# Nanobody substitutions against a Variovorax monooxygenase

The target is antibiotic biosynthesis monooxygenase from Variovorax, or possibly one domain of it.

Target sequence: MIAVLGHIEVDPRAAERLRQLGMVLECATRAEPGCRHYAIGFDAQVAGRAWLSELWDDDGALQAHFETPHMKEFRACLAALPGLAVDATRYRVEAGEVLVRRGHRT

Starting nanobody, numbered sequentially: EVQLVESGGGLVQPGGSLRLSCTASGMIDYGSAMGWYRQAPGNQRELAATIASDGETIYADSVKGRFTISRDKNTVYLQMNSLKPEDTAVYYCHLRVIGLFWPLYDYWGQGTQVTVSS

A model of the two together, with the target as the first chain:
């Protein structure tokens, strides 16, 4: 499995635009083959900071993700946002175990 | 190599209008942002306006309602209306491209002077 952790930062005035772009990207990405988890969360303290949380079957699935039309469009739109910085790291993980699962289906 | 060719600057009276244009030559096939930054004497370069490949625009607060950015393929335009002395600056065309594996490429024009003076 491949985990990806990172962040995207933009100028606070572009934070709402980043949120809108992230919503579109999440929806399309979650439908991709080999996508186990994909979420863009927003920092509670720092406007314009978004956290990346991703889990993929393998490197092939992650590579295919980079080549999708929705990723190409996301990068094209992101290019216009002032203060843009992107930092993400890929982790090769052997396995995961459930640490906690509470709540009920909605 | 990508080249940016700017035109349209000049001297204008307060309340006047100018239209800047910038054409990118080279490759910008895979999504890019184009825009205008400006730098007044003694100040840092600041965003004036930018337009994404999907047509979404971002303006600095100081120019909202007076400036309009538009784009036709490789050419970006800035219509500057109701010009004020505070708009006096060198205006730089900017092109940003994000590659497949996330390299950032920034390209800058040579700058065009806009002077608003009575």
């Amino acid at each position: 499995m491949i985990a990806v952790l990172g962040h995207i930062e933009v100028d606070p005035r572009a934070a709402e635009r980043l949120r809108q772009l992230g919503m579109v990207l999440e929806c399309a990405t979650r439908a991709e083959p080999g996508c186990r988890h994909y979420a863009i969360g927003f920092d509670a303290q720092v406007a314009g900071r978004a956290w990346l949380s991703e889990l993929w079957d393998d490197d092939g699935a992650l590579q295919a993700h980079f080549e999708t039309p929705h990723m190409k469009e996301f990068r094209a739109c992101l290019a216009a946002l002032p203060g843009l910085a992107v930092d993400a790291t890929r982790y090769r993980v052997e396995a995961g175990e459930v640490l906690v699962r509470r709540g009920h289906r909605t | 190599e990508v080249q940016l060719v700017e035109s349209g600057g000049g001297l204008v009276q307060p309340g006047g209008s100018l239209r800047l244009s910038c054409t990118a030559s080279g490759m910008i096939d895979y999504g890019s942002a184009m825009g205008w930054y400006r730098q007044a004497p003694g100040n840092q370069r600041e965003l004036a306006a930018t337009i994404a490949s999907d047509g979404e625009t971002i303006y600095a607060d100081s120019v909202k309602g007076r400036f309009t950015i538009s784009r036709d393929k490789n050419t970006v335009y800035l219509q500057m209306n109701s010009l004020k002395p505070e708009d006096t600056a060198v205006y730089y065309c900017h092109l940003r491209v994000i590659g497949l594996f996330w390299p950032l490429y920034d390209y800058w024009g040579q700058g065009t002077q806009v002077t608003v003076s009575s």

All structures and binding outcomes here come from computation, not from experiment.

## 1. W102Y

Problem: Binder W102, in CDR3, lies against target F66, M71, F74, R75, L78 and V86. What does W102Y do?

Solution: Predicted affinity decreases sharply, and no reliable bound structure emerges. In this design, the smaller, more polar ring may fit the largely hydrophobic patch less well.

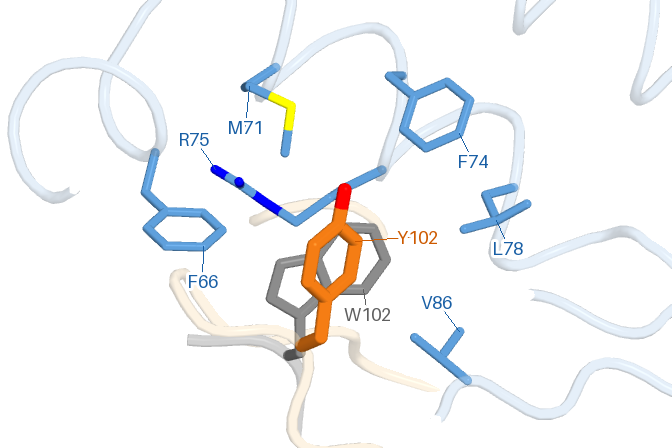
W102Y near target F66, M71, F74 and L78, with the old side chain gray, the new one orange and target residues blue. Throughout, dashed lines are the polar contacts of just the one model drawn; the description keeps to bonds found in a majority of the models.

## 2. W102V

Problem: How does W102V fare at the same hydrophobic patch?

Solution: It is predicted to weaken binding greatly, leaving the binder's placement uncertain. Valine is nonpolar but probably too short to span the surface that tryptophan covers.

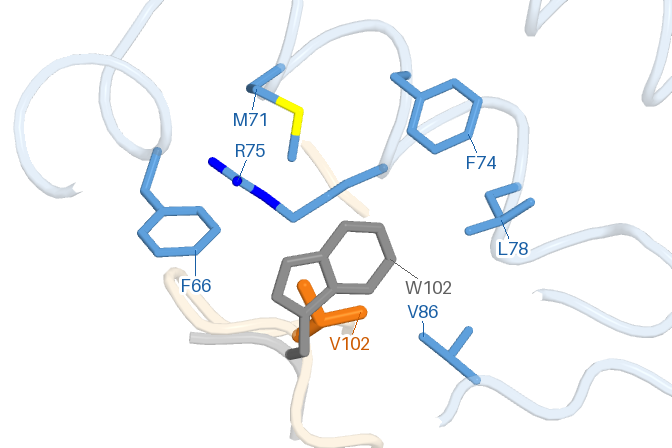
W102V near target F66, M71, F74 and L78.

## 3. I58K

Problem: Binder I58, in CDR2, touches target L81. What follows from I58K?

Solution: The substitution is expected to reduce affinity severely, and the modelled complex is unreliable. Lysine likely sacrifices nonpolar packing while bringing positive charge toward target R17.

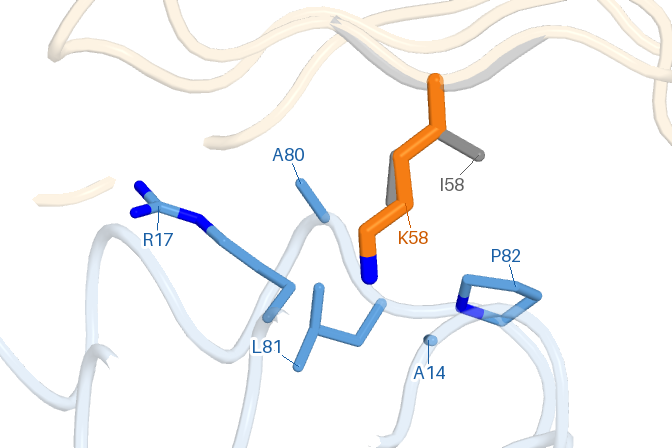
I58K overlaid on the earlier pose, near target R17, L81 and P82.

## 4. D54Y and W102D

Problem: Binder D54, in CDR2, forms a salt bridge with target R17, touches C77 and sits near the like-charged E73. Binder W102 covers the hydrophobic patch. What happens with D54Y plus W102D?

Solution: Predicted affinity falls steeply, with no dependable binding geometry. Losing the salt bridge and placing a charge against nonpolar residues could each be responsible.

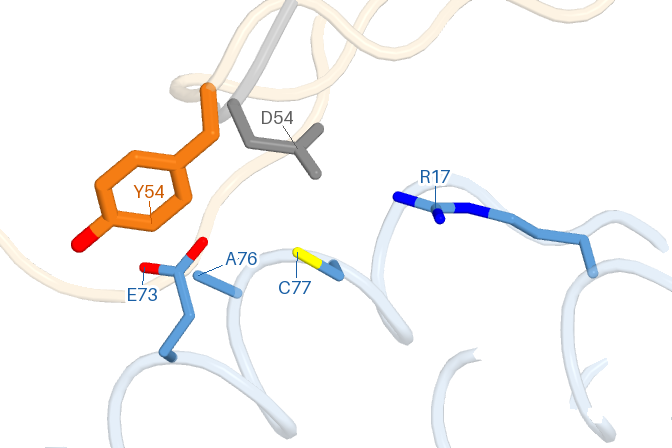
D54Y overlaid on the earlier pose, near target R17, E73 and C77.

## 5. F101Y

Problem: Binder F101, in CDR3, rests on target Q63 and F66. Does F101Y matter?

Solution: Predicted affinity is about the same, so the starting design stays. Tyrosine keeps both contacts and adds a hydrogen bond to Q63, whose benefit may be offset by lost bonds to water.

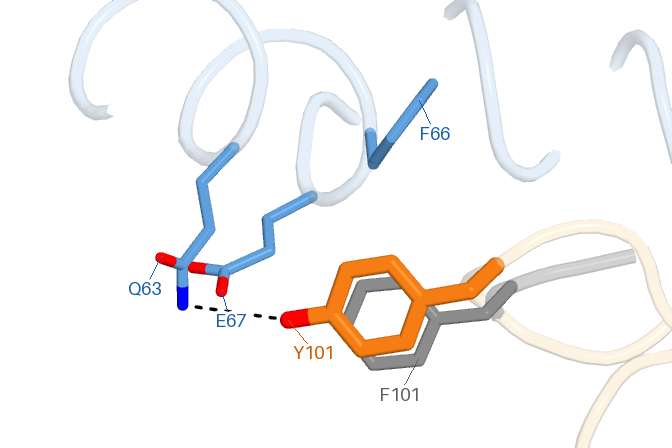
F101Y beside target Q63, F66 and E67.

## 6. L104R

Problem: Binder L104, in CDR3, only grazes target L84. What is the effect of L104R?

Solution: This mutant is predicted to bind far more weakly and has no convincing bound arrangement. So light a contact hardly explains the loss, though a long, charged side chain may be awkward beside leucine.

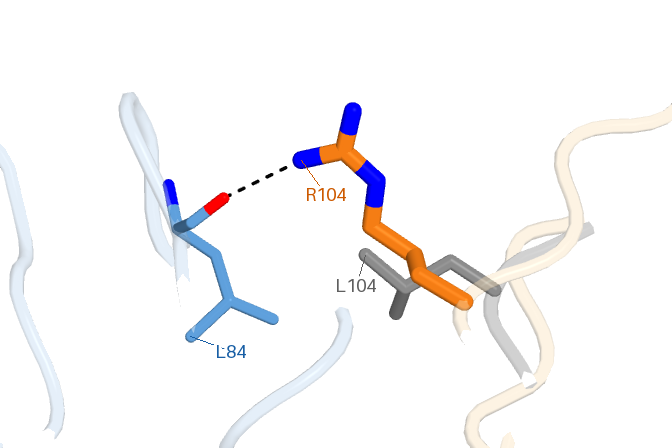
L104R beside target L84.

## 7. L104V

Problem: What if L104V alters that light contact with target L84 instead?

Solution: Expected affinity is essentially unchanged, and L104 is retained. Valine makes no lasting target contact, suggesting that arginine's problem is what it introduces, more than the loss of leucine.

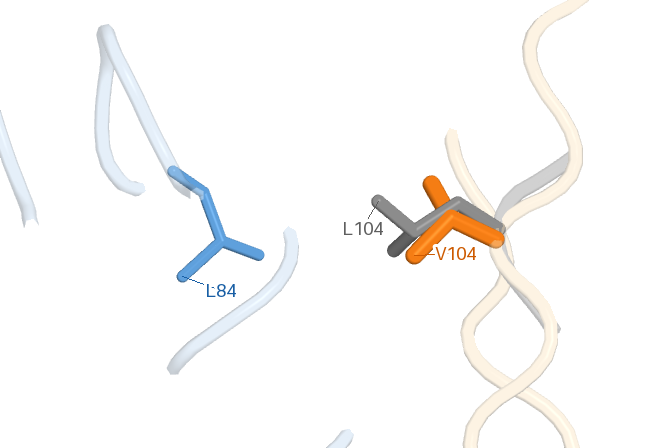
L104V near target L84.

## 8. A52I and L100M

Problem: Binder A52, in CDR2, brushes target A76, C77 and A80, while binder L100, in CDR3, meets F66 and E67. How do A52I and L100M fare together?

Solution: The pair is predicted to weaken binding, and the docking becomes uncertain. Isoleucine may crowd the target helix, but its effect cannot be separated from methionine's.

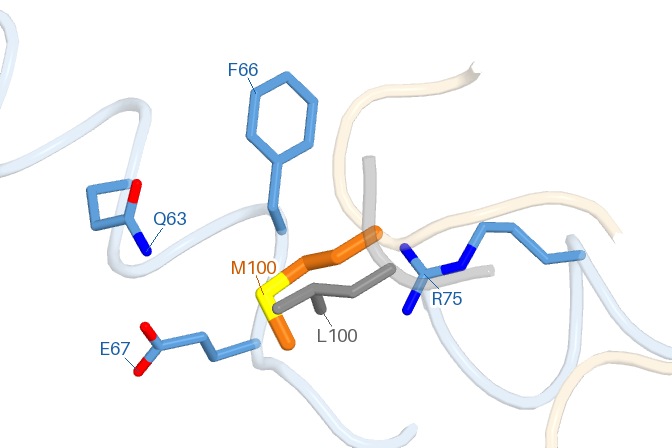
L100M near target Q63, F66, E67 and R75.

## 9. A33M and T50S

Problem: Binder A33, in CDR1, contacts target A79 and A80, and binder T50, in CDR2, also touches A80. What comes of A33M with T50S?

Solution: Predicted affinity decreases greatly, without a trustworthy complex. Methionine may be too large for this close approach, and serine gives up a methyl group; either could contribute.

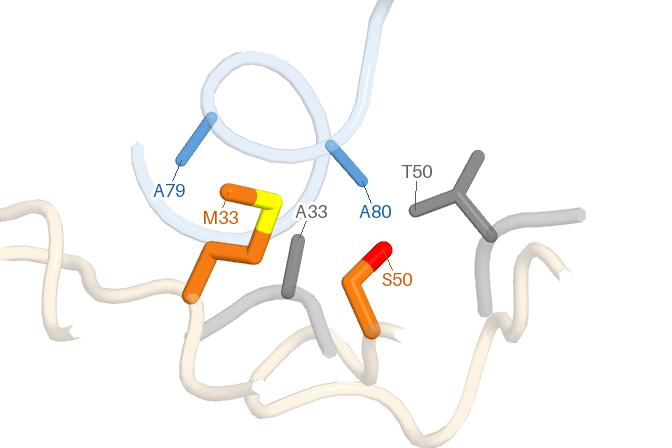
A33M and T50S beside target A79 and A80.

## 10. Y30D

Problem: Binder Y30, in CDR1, has no persistent contact with the target. Does Y30D change anything?

Solution: Predicted affinity increases, making this the best design so far. Aspartate makes no lasting contact either. Elsewhere, binder L47 and I58 reach target R13, and binder T50 trades packing on A80 for a hydrogen bond to its backbone. The effect seems indirect, and the contacts do not reveal its cause.

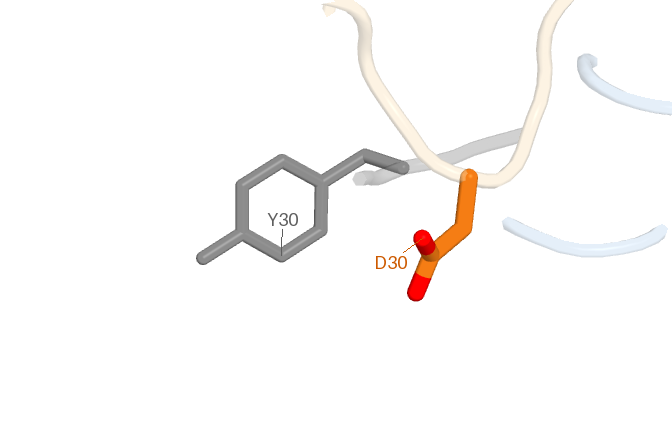
Y30D, with no target residue close enough to be drawn.

## 11. S53V

Problem: Binder S53, in CDR2, just reaches target A76. With D30 in place, what does S53V do?

Solution: It is expected to enhance affinity and is carried forward. Valine packs against A76, probably because its methyl groups suit alanine better than a hydroxyl does.

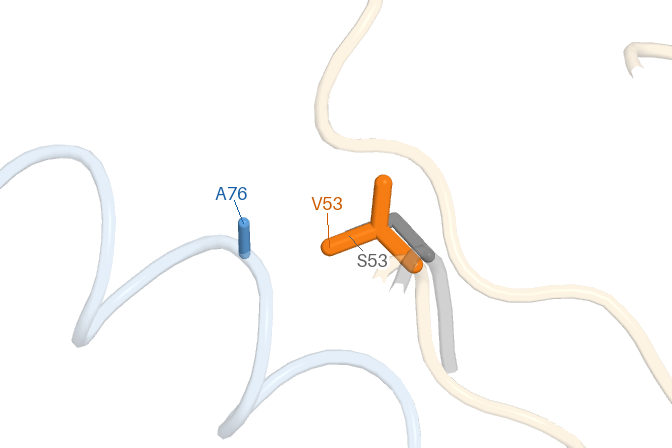
S53V beside target A76.

## 12. D54N and R96H

Problem: Binder D54 pairs with target R17, and binder R96, in CDR3, lies against A79 and L84. What results from D54N plus R96H?

Solution: Predicted binding is much weaker than for the best design so far, and no clear pose is found. Neutral asparagine cannot form the salt bridge, and histidine lacks arginine's reach. Either loss might matter.

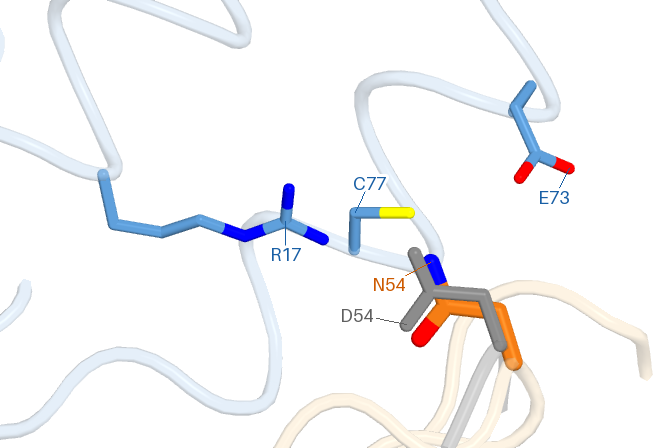
D54N overlaid on the earlier pose, near target R17, E73 and C77.

## 13. I98V and L100P

Problem: In the binder's CDR3, I98 touches target R75, L78 and A79, and L100 touches F66 and E67. How does I98V with L100P compare?

Solution: The pair is predicted to strengthen binding, giving a new best design so far. V98 packs on R75 and A79 and hydrogen-bonds to R75 through its own backbone, while P100 only skims F66 and R75. Binder T50 regains its packing on A80. Proline may stiffen the loop in a useful shape, although neither substitution is tested alone.

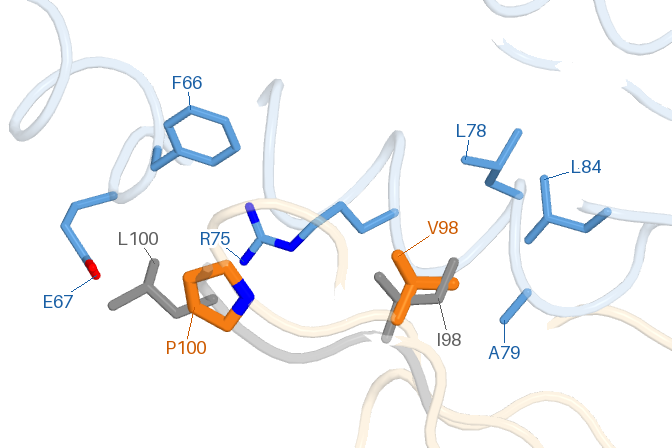
I98V and L100P near target F66, R75, L78 and A79.

## 14. V98Y

Problem: Binder V98 now sits against target R75 and A79, with a backbone hydrogen bond to R75. What about V98Y?

Solution: Expected affinity drops sharply, and the binder cannot be placed with confidence. A site that accommodates isoleucine or valine probably lacks room for an aromatic ring.

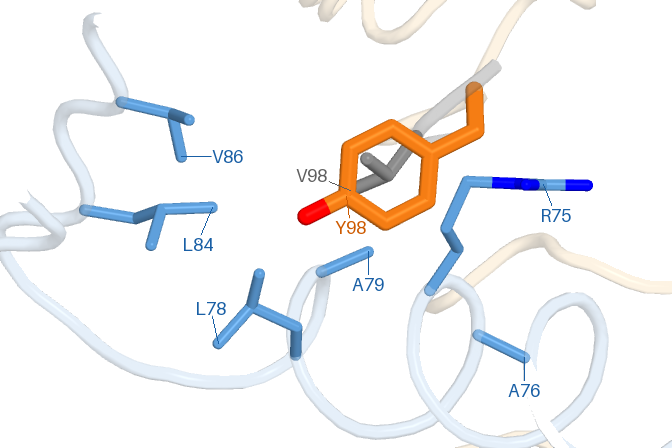
V98Y near target R75, L78, A79 and L84.

## 15. D54N and G99N

Problem: Binder D54 holds the salt bridge to target R17, and the backbone of binder G99, in CDR3, hydrogen-bonds to R75. What do D54N and G99N do together?

Solution: They are expected to reduce affinity greatly, with no well-defined complex. The salt bridge is again removed, but replacing flexible glycine could also distort the loop.

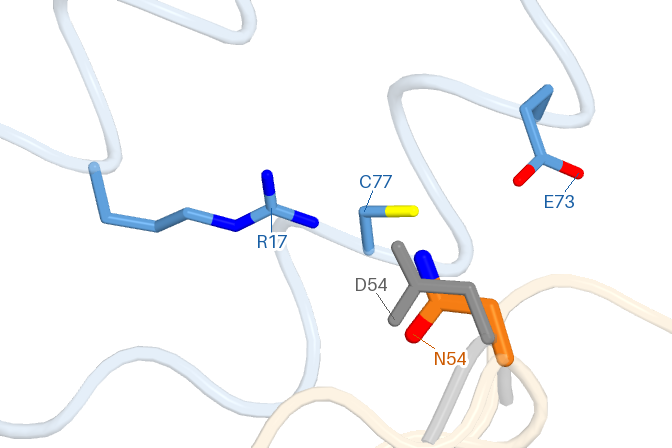
D54N overlaid on the earlier pose, beside target R17, E73 and C77.

## 16. F101Y and W102Y

Problem: Binder F101 contacts target Q63 and F66, and binder W102 covers F66, M71, F74, R75, L78 and V86. How do F101Y and W102Y fare in the best design so far?

Solution: Predicted affinity increases, and both are kept. Y101 packs on L62 and F66, while Y102 preserves tryptophan's contacts. Binder V98 gains L78, although the G99 hydrogen bond and T50's packing on A80 disappear. In the starting design, F101Y alone is neutral and W102Y alone is strongly unfavorable, so the gain probably depends on their pairing or on intervening substitutions such as L100P.

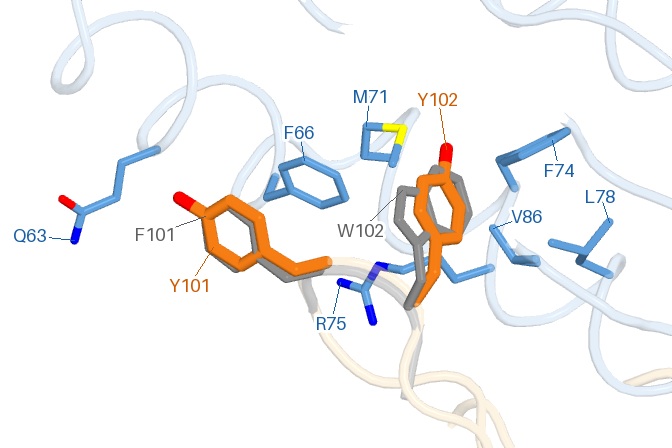
F101Y and W102Y near target Q63, F66, M71, F74 and L78.

## 17. E56S

Problem: Binder E56, in CDR2, leans on target R17. What is the effect of E56S?

Solution: Predicted affinity barely moves, and E56 stays. Serine hydrogen-bonds to R17, while binder V53 loses its packing on A76. These changes may cancel, and a negative charge at 56 appears dispensable.

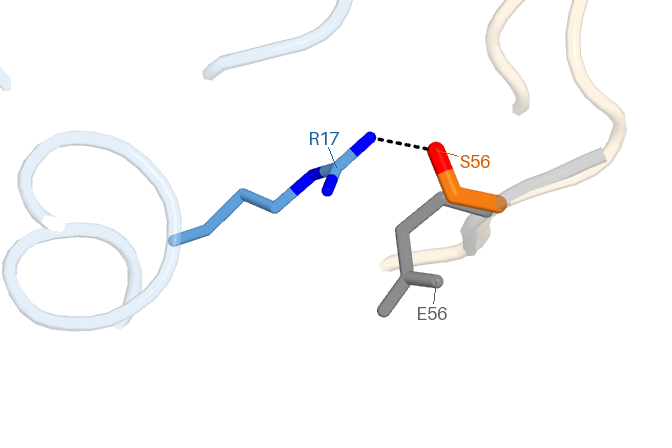
E56S beside target R17.

## The overall best design

Mutant 16 is the overall best, combining Y30D, S53V, I98V, L100P, F101Y and W102Y. It has a confidently modelled interface and is predicted to bind far more strongly than the starting nanobody.

Final sequence: EVQLVESGGGLVQPGGSLRLSCTASGMIDDGSAMGWYRQAPGNQRELAATIAVDGETIYADSVKGRFTISRDKNTVYLQMNSLKPEDTAVYYCHLRVVGPYYPLYDYWGQGTQVTVSS

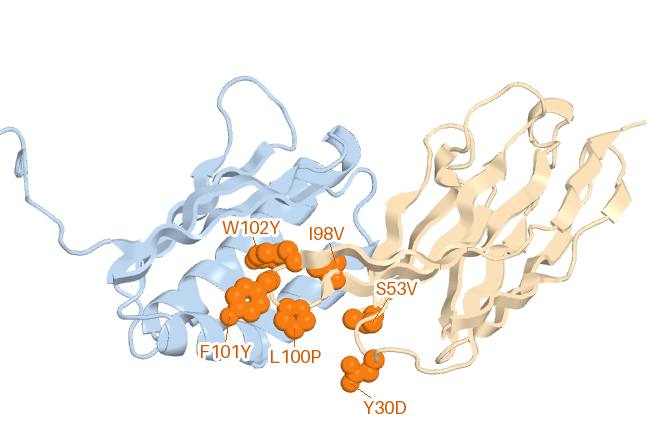
The final complex, with the target pale blue, the binder pale orange and side chains that differ from the start as orange spheres.

## What this target wants from a binder

The predictions favor an aromatic residue at binder 102, covering the target patch around F66, M71, F74, L78 and V86, with another at 101 against F66. Two tyrosines do best in a loop that also carries V98 and P100, but tyrosine at 102 depends on its context.

Along the target helix bearing R75 to A80, they favor compact binder side chains: valine at 53 and 98, with A33, T50 and A52 retained. Binder I58 supplies nonpolar packing on target L81 and P82, and R96 rests on A79 and L84. Binder D54 seems worth keeping opposite target R17, though it is only ever replaced alongside another residue. Aspartate at binder 30 helps without a direct contact, and 56 tolerates serine.

The predictions argue against valine at binder 102, a bulky ring at 98, and positive charge at 58 or 104. On the weaker evidence of paired substitutions, they also discourage aspartate at 102, larger residues at 33 or 52, and replacing G99.